# Replacements in an antibody Fv against toxin RelE2

Target, toxin RelE2 from Pseudomonadota (possibly a single domain): MRLGLEWKPMSLVDREKIMDYIARGNPQAAALLDDAFEKAAERACERPDMYKVGRINGTREVVVRPNYVLIYQVNGTTLEVLRILHAAQQWSLTE

Starting Fv, with heavy (HC) and light (LC) chains each numbered sequentially: VH: QVQLVQSGAEVKKPGASVKVSCKAFGYTFTSHIIHWVRQAPGQGLEWVGWIDPDDGNTNYAQKFQGRVTMTRDTSISTAYMELSRLRSDDTAVYYCARYDVIIDGFQIWGQGTMVTVSS VL: DIQMTQSPSSVSASVGDRVTIACRASESIMYYLNWYQQRPGKAPQLLIYAADYLGSGVPSRFSGSGSGTDFTLTINSLQPEDFATYYCQQTYVDSRTFGGGTKLEIK

In silico complex, binder last:
């Protein structure tokens, strides 16, 4: 059964930051990556238990190429995207 | 029940060191970064630094670089902050706080540890 | 480090009043701004995250706004429990600096 999709506040802020960073040099690449984030979230809604268990209890992680990690959790019938972080970042915004 | 419990108040002389502990309960200790924040009497909040309990990696505010050391012992779910070469202006309440990546902030705080530096 | 400047440093107000508190960052932090409330003798408590989203259990009389360098916390219809000190904090870079605080006092 496909879950509903919700983008929680920080994930939207993360999307904007990533898009702003990339679009300065290559607007097409930014659009393709943002679409890849959306598609990854959609795939997770179809198969919410397919992806790697996350560092934080109750979360899972989707790698989105080239180097991004989408962090999500399931709340009832909704998949909630919590964050999108660069893979080089630990669990801090500066890495 | 998720909580952080800190060690008790300390009185130190200038030049000494202090080590404050922060014990985690109710969650997997290595799943969240621990931050340290201090507050001098009647003053605002000042960020000291953080430790990642998973790998022991740290980051310190520039002001404290060279005087602060953050460590952890994963076998007892405890983070530590040690401040050396104490001065009277290090008198403050020291808080640990669990970083919550979901809100990009601190929902869970320790109760605070008063460190008084006086001659 | 990013410097965070709050104004005013204190404000006197009455129950039922509307209060606004300003926070300015020394460079753009986009929406990476949190607000904390601290009652005397207590640890800070999260109030607002991502500039304008309410923390869990926070009453709707609190709201945040702004982006970039200029941010505002608004308290509508002030209640007795709202007399506290309020801090902004940038979360854009790892140093996570706080503003100097704004003490809200009973008039």
């Amino acid at each position: 059964m496909r879950l509903g999709l919700e983008w929680k506040p920080m994930s939207l802020v993360d999307r904007e930051k990533i898009m702003d960073y990339i679009a300065r040099g290559n607007p097409q690449a930014a659009a393709l990556l943002d679409d890849a984030f959306e598609k990854a979230a959609e795939r997770a809604c179809e198969r919410p238990d397919m992806y790697k268990v996350g560092r934080i209890n109750g979360t899972r992680e989707v790698v989105v190429r080239p180097n991004y990690v989408l962090i999500y959790q399931v709340n009832g019938t909704t998949l909630e995207v919590l964050r999108i972080l660069h893979a080089a970042q630990q669990w801090s915004l500066t890495e | 029940q998720v909580q952080l419990v800190q060690s008790g108040a300390e009185v130190k002389k200038p030049g000494a060191s202090v080590k404050v502990s922060c014990k985690a309960f109710g969650y997997t200790f290595t799943s969240h970064i621990i931050h340290w924040v201090r507050q001098a009497p009647g003053q605002g909040l000042e960020w000291v630094g953080w430790i990642d309990p998973d790998d022991g990696n740290t980051n310190y505010a520039q002001k404290f670089q060279g005087r602060v050391t953050m460590t952890r012992d994963t076998s007892i779910s405890t983070a530590y902050m040690e401040l050396s070469r104490l001065r009277s202006d290090d008198t403050a309440v020291y808080y640990c706080a669990r970083y919550d990546v979901i809100i990009d902030g601190f929902q869970i705080w320790g109760q605070g540890t008063m460190v008084t530096v006086s001659s | 480090d990013i410097q965070m400047t709050q104004s005013p440093s204190s404000v006197s107000a009455s129950v039922g009043d509307r209060v606004t508190i300003a926070c300015r960052a020394s460079e753009s932090i986009m929406y990476y701004l949190n607000w904390y409330q601290q009652r005397p003798g207590k640890a800070p408590q999260l109030l607002i995250y991502a500039a304008d989203y309410l923390g869990s259990g926070v009453p709707s009389r609190f709201s945040g706004s702004g982006s970039g360098t200029d941010f505002t916390l608004t308290i509508n219809s002030l209640q007795p429990e709202d007399f506290a000190t309020y801090y902004c904090q940038q979360t854009y870079v790892d140093s996570r600096t706080f503003g100097g605080g704004t003490k809200l006092e009973i008039k």

All structures and binding outcomes here were predicted by computer, not measured.

## LC Y92→E

With Y92→E in LC CDR3, the mutant came out level in the prediction with the starting design, which remained the current lead. The tyrosine had rested against target K17, and glutamate formed a salt bridge with that lysine. The charge pair apparently made up for the ring without improving on it.

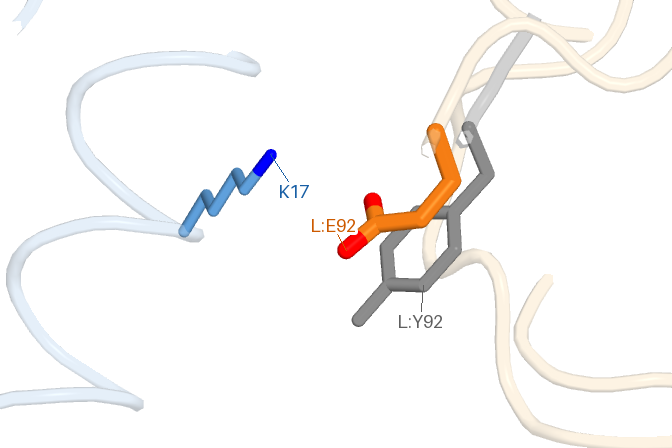
LC Y92→E beside target K17, with the old side chain gray, the new one orange and the target blue. These views use one predicted model apiece and draw its polar contacts as dashes; only those that persist from model to model count as bonds in the text.

## LC Y49→V

The LC framework replacement Y49→V left the prediction about even and was not kept. Tyrosine had covered P9 and M10 on a target helix, whereas valine reached only M10. The pose shifted, adding contacts with target Y21 and L85 while losing others, including the salt bridge from HC D104 to target R83. These changes may have cancelled out.

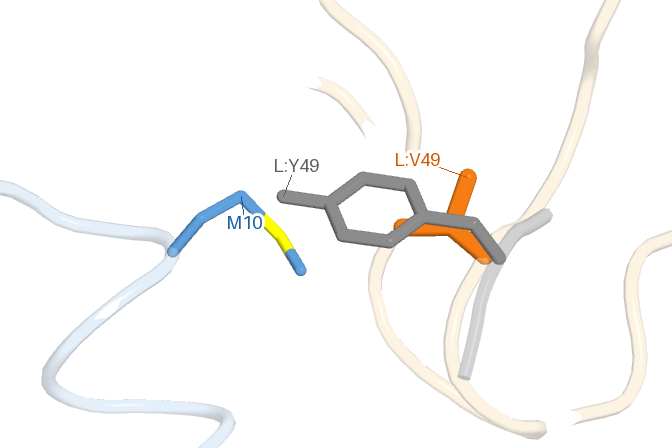
LC Y49→V near target M10, with the old binder laid onto the new pose.

## LC A50→E and LC Y53→A

Together, A50→E and Y53→A in LC CDR2 came out far behind the current lead in the prediction. A50 had grazed target P9, M10 and V13, and Y53 had leaned on P9. The mutant could not be placed reliably. Either a charge beside this nonpolar patch or the missing ring could have been responsible.

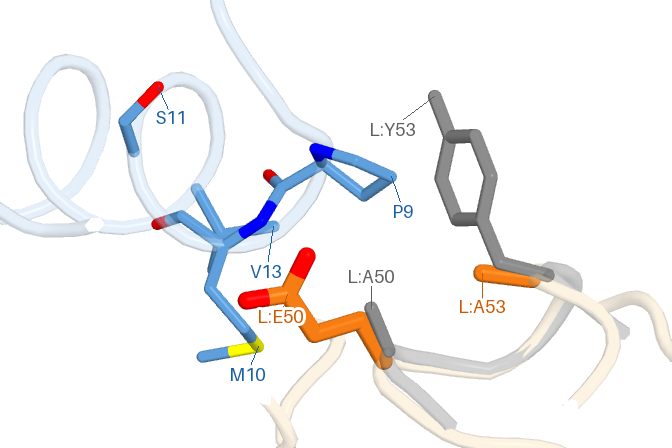
LC A50→E and Y53→A, laid onto the earlier pose, with target P9, M10, S11 and V13.

## HC D104→G

D104→G in HC CDR3 roughly tied with the current lead and was set aside. Aspartate had touched target M10 and formed a salt bridge with R83, which glycine only brushed. The binder shifted, gaining LC contacts with target Y21 and H86 and losing contacts with I56 and E16. As with LC Y49→V, a different pose seemed to compensate for the lost bridge.

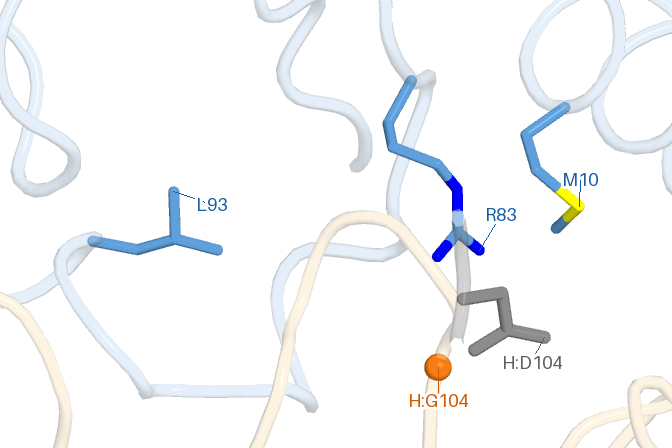
HC D104→G with target M10, R83 and L93.

## LC Y31→D

The prediction hardly moved for Y31→D in LC CDR1, so the current lead stood. Tyrosine had lain against target V13 and E16. Aspartate kept the V13 contact but brought a negative charge near E16. Neither that pairing nor the loss of the ring carried an evident net cost.

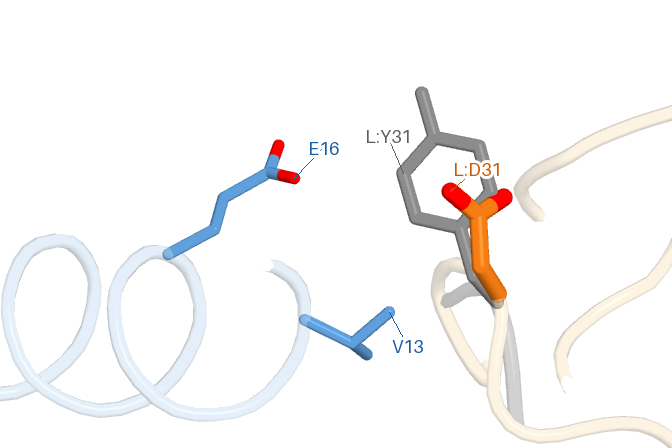
LC Y31→D beside target V13 and E16.

## HC H32→T and HC V101→W

The mutant combining H32→T in HC CDR1 with V101→W in HC CDR3 came out behind in the prediction. Both original residues had contacted target I56. V101 had also met target W91 and R83, hydrogen-bonding to the latter through its backbone. No dependable pose emerged. Tryptophan may have been too bulky, but its effect could not be separated from the loss of histidine.

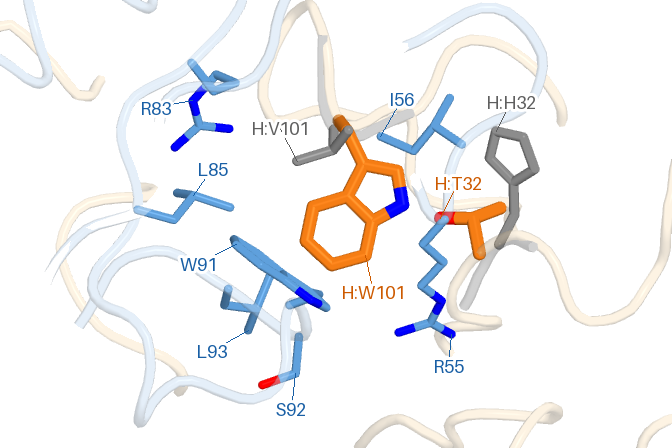
HC H32→T and V101→W among target residues including I56, R83, L85 and W91.

## LC Y92→K

Y92→K in LC CDR3 fell behind the current lead in the prediction. Packing against target K17 gave way to a backbone hydrogen bond alone. Since glutamate had been tolerated here, the likelier problem was setting one lysine beside another with nothing to replace the ring's contact.

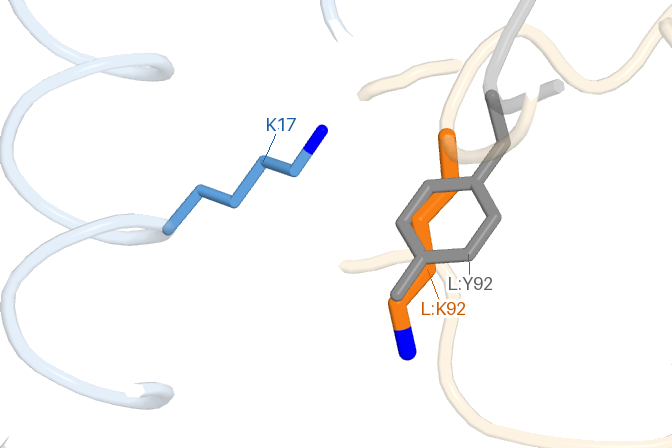
LC Y92→K next to target K17.

## LC T91→W

The prediction put T91→W, in LC CDR3, far behind. Threonine had made no consistent contact with the target, and the mutant's placement was uncertain, so contacts did not explain the loss. The large ring may have disturbed the binder's own loops.

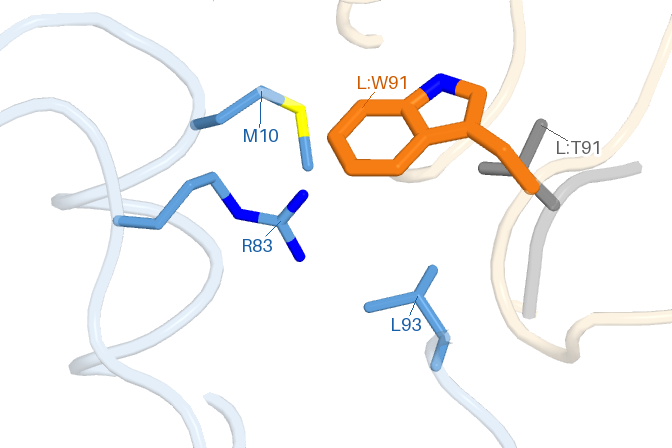
LC T91→W, laid onto the earlier pose, with target M10, R83 and L93.

## LC D94→Y

With D94→Y in LC CDR3, the mutant came out behind the current lead. Aspartate had touched and hydrogen-bonded to T94 near the target's C terminus. The new pose was too uncertain to read, though a much longer side chain might not have preserved that bond.

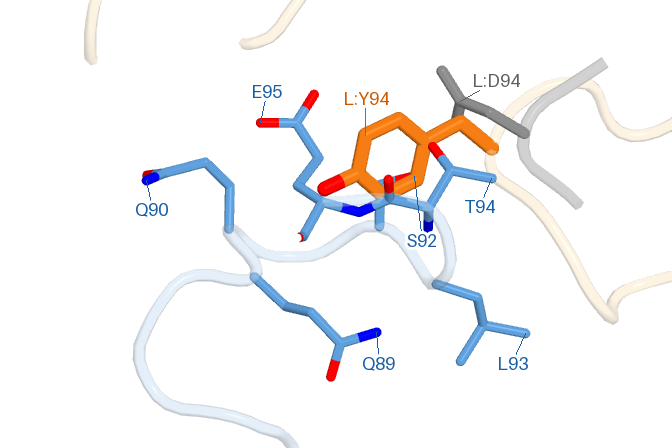
LC D94→Y, laid onto the earlier pose, with target residues including S92, L93, T94 and E95.

## HC D52→F and LC Y92→M

Pairing D52→F in HC CDR2 with Y92→M in LC CDR3 left the mutant far behind in the prediction. D52 had formed a salt bridge with target R55, and Y92 had lain against target K17. There was no trustworthy new pose. Phenylalanine's inability to form the bridge was a plausible cause, but neither replacement was tested alone.

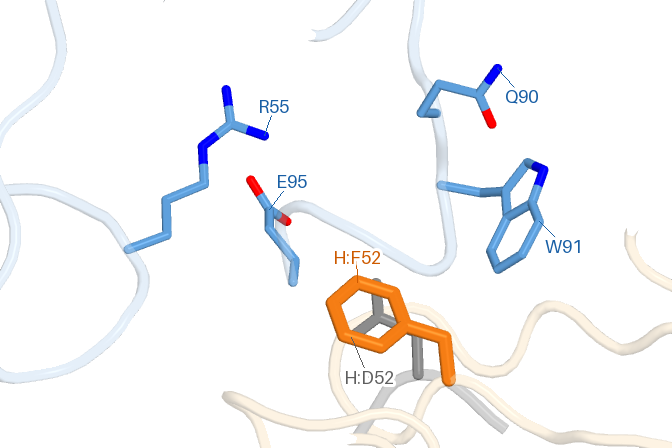
HC D52→F with target R55, Q90, W91 and E95.

## HC I103→T

I103→T in HC CDR3 came out far ahead in the prediction, and this mutant became the current lead. Both residues only skimmed target M10, so contacts did not account for the gain. A smaller, more polar side chain may have suited the conformation of the loop, which also carried the interface residues HC V101, I102 and D104.

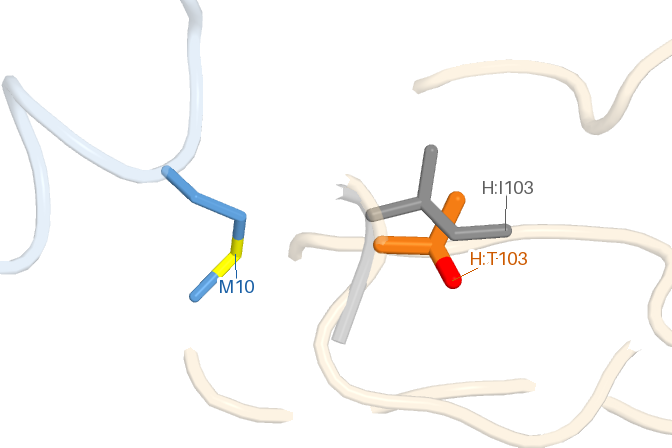
HC I103→T near target M10.

## HC V101→I

Adding V101→I in HC CDR3 moved the mutant ahead in the prediction, and it was carried forward. In the I103→T background, valine had contacted just R83 on a target strand. Isoleucine kept that packing and the backbone hydrogen bond, and also reached target I56 and W91. Elsewhere, LC Y31 regained contact with target E16. The extra carbon probably filled this largely nonpolar site better.

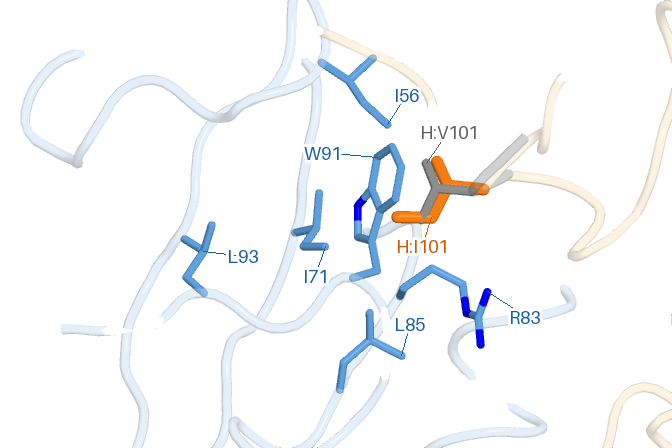
HC V101→I among target I56, I71, R83, L85, W91 and L93.

## HC S31→L

S31→L in HC CDR1 finished behind the current lead. Serine had made only glancing contact with the target loop of R55, I56 and N57, while leucine pressed against R55 and N57. The added contact did not help, perhaps because leucine covered polar groups without offering them hydrogen bonds.

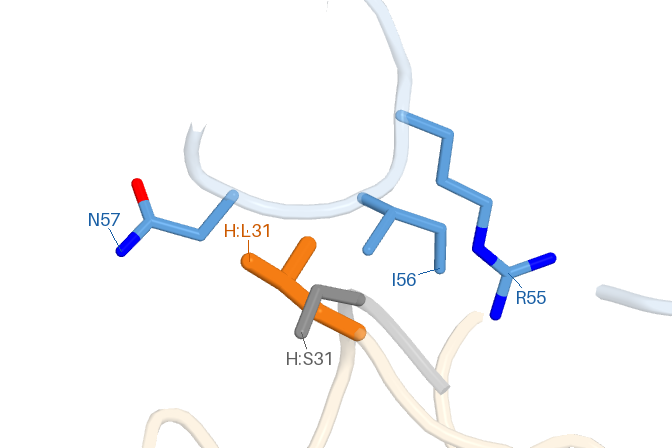
HC S31→L beside target R55, I56 and N57.

## LC Y31→K

The mutant with Y31→K in LC CDR1 came out ahead in the prediction and took over as the current lead. Lysine retained the contact with target V13 but lost tyrosine's packing against E16. A positive charge near that glutamate might have helped. However, no salt bridge appeared and aspartate had earlier been tolerated, so the reason remained uncertain.

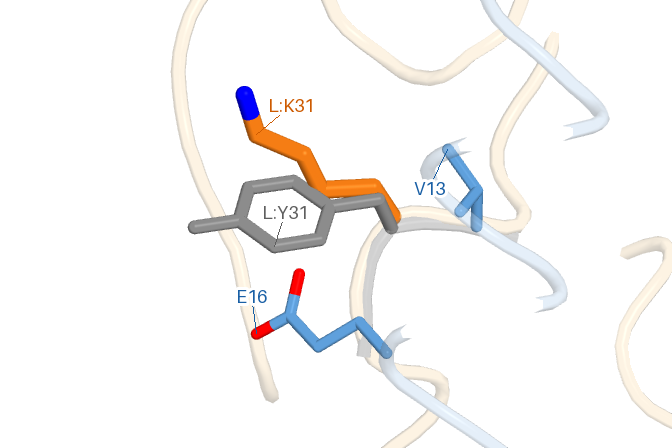
LC Y31→K with target V13 and E16.

## HC I101→D

In the prediction, I101→D in HC CDR3 landed far behind. Isoleucine had rested on target R83 and W91. Aspartate kept the backbone hydrogen bond to R83 and touched I56 and W91, while HC H32 lost its contact with target I56. Placing a charge among hydrophobic side chains was the probable cost.

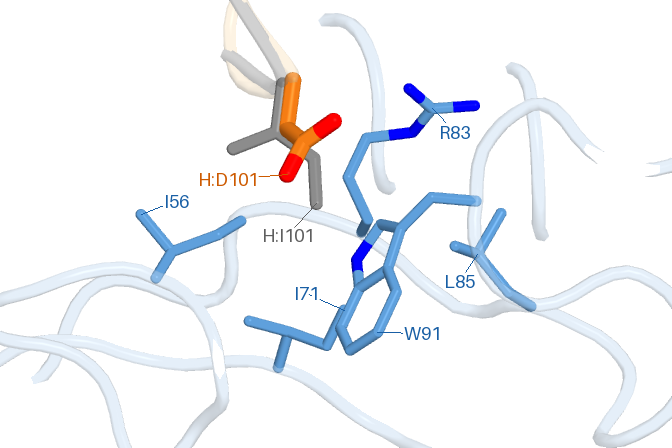
HC I101→D among target I56, I71, R83, L85 and W91.

## HC S31→Q and LC M30→I

S31→Q in HC CDR1 and M30→I in LC CDR1 together came out ahead in the prediction, and both were kept. Serine had only brushed target R55 and I56. Glutamine made backbone-mediated hydrogen bonds with R55 and also bonded to N57. Isoleucine sat against target E16 and K17, as methionine had. The new polar bonds offered an explanation consistent with the leucine result, but neither replacement could be credited alone.

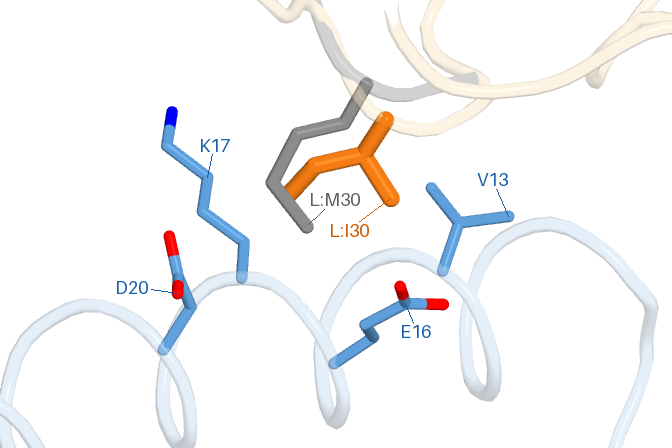
LC M30→I with target V13, E16, K17 and D20.

## The resulting Fv

The best design carried HC S31→Q, V101→I and I103→T, with LC M30→I and Y31→K. It came out far ahead of the start in the prediction, with a confidently modelled interface.

Its sequence: VH: QVQLVQSGAEVKKPGASVKVSCKAFGYTFTQHIIHWVRQAPGQGLEWVGWIDPDDGNTNYAQKFQGRVTMTRDTSISTAYMELSRLRSDDTAVYYCARYDIITDGFQIWGQGTMVTVSS VL: DIQMTQSPSSVSASVGDRVTIACRASESIIKYLNWYQQRPGKAPQLLIYAADYLGSGVPSRFSGSGSGTDFTLTINSLQPEDFATYYCQQTYVDSRTFGGGTKLEIK

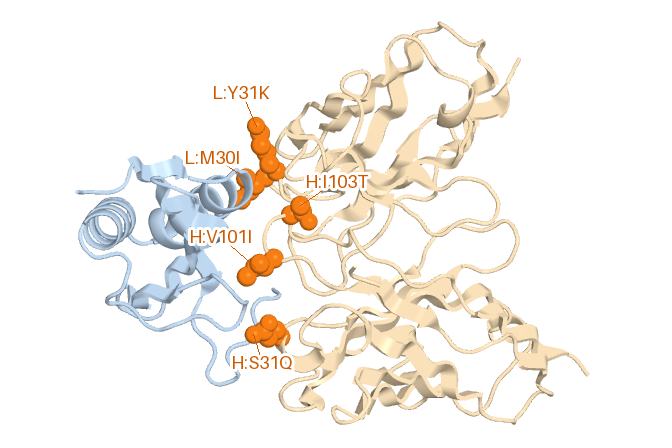
The whole complex, with the target pale blue, the binder pale orange and side chains differing from the start as orange spheres.

## What the predictions favored

At the target strand around L82 and R83, the predictions favored a medium-sized hydrophobic residue at HC 101, with isoleucine ahead of valine and far ahead of aspartate. Its backbone bond to target R83 persisted, although its packing with target I56 and W91 did not last into the final model. HC I102 covered target L82, and threonine was strongly preferred to isoleucine at HC 103.

At the target's R55–N57 loop, polar partners fared best: aspartate at HC 52 and glutamine at HC 31, the latter tested only alongside LC I30. Along the target's P9–K17 helix, the favored design used tyrosines at LC 32, 49, 53 and 92, isoleucine at LC 30 and lysine at LC 31. There was latitude for valine at LC 49, glutamate at LC 92 and glycine at HC 104.

The predictions argued against aspartate at HC 101, leucine at HC 31, lysine at LC 92, tryptophan at LC 91 and tyrosine at LC 94. They also disfavored, as pairs, LC A50→E with Y53→A, HC H32→T with V101→W, and HC D52→F with LC Y92→M.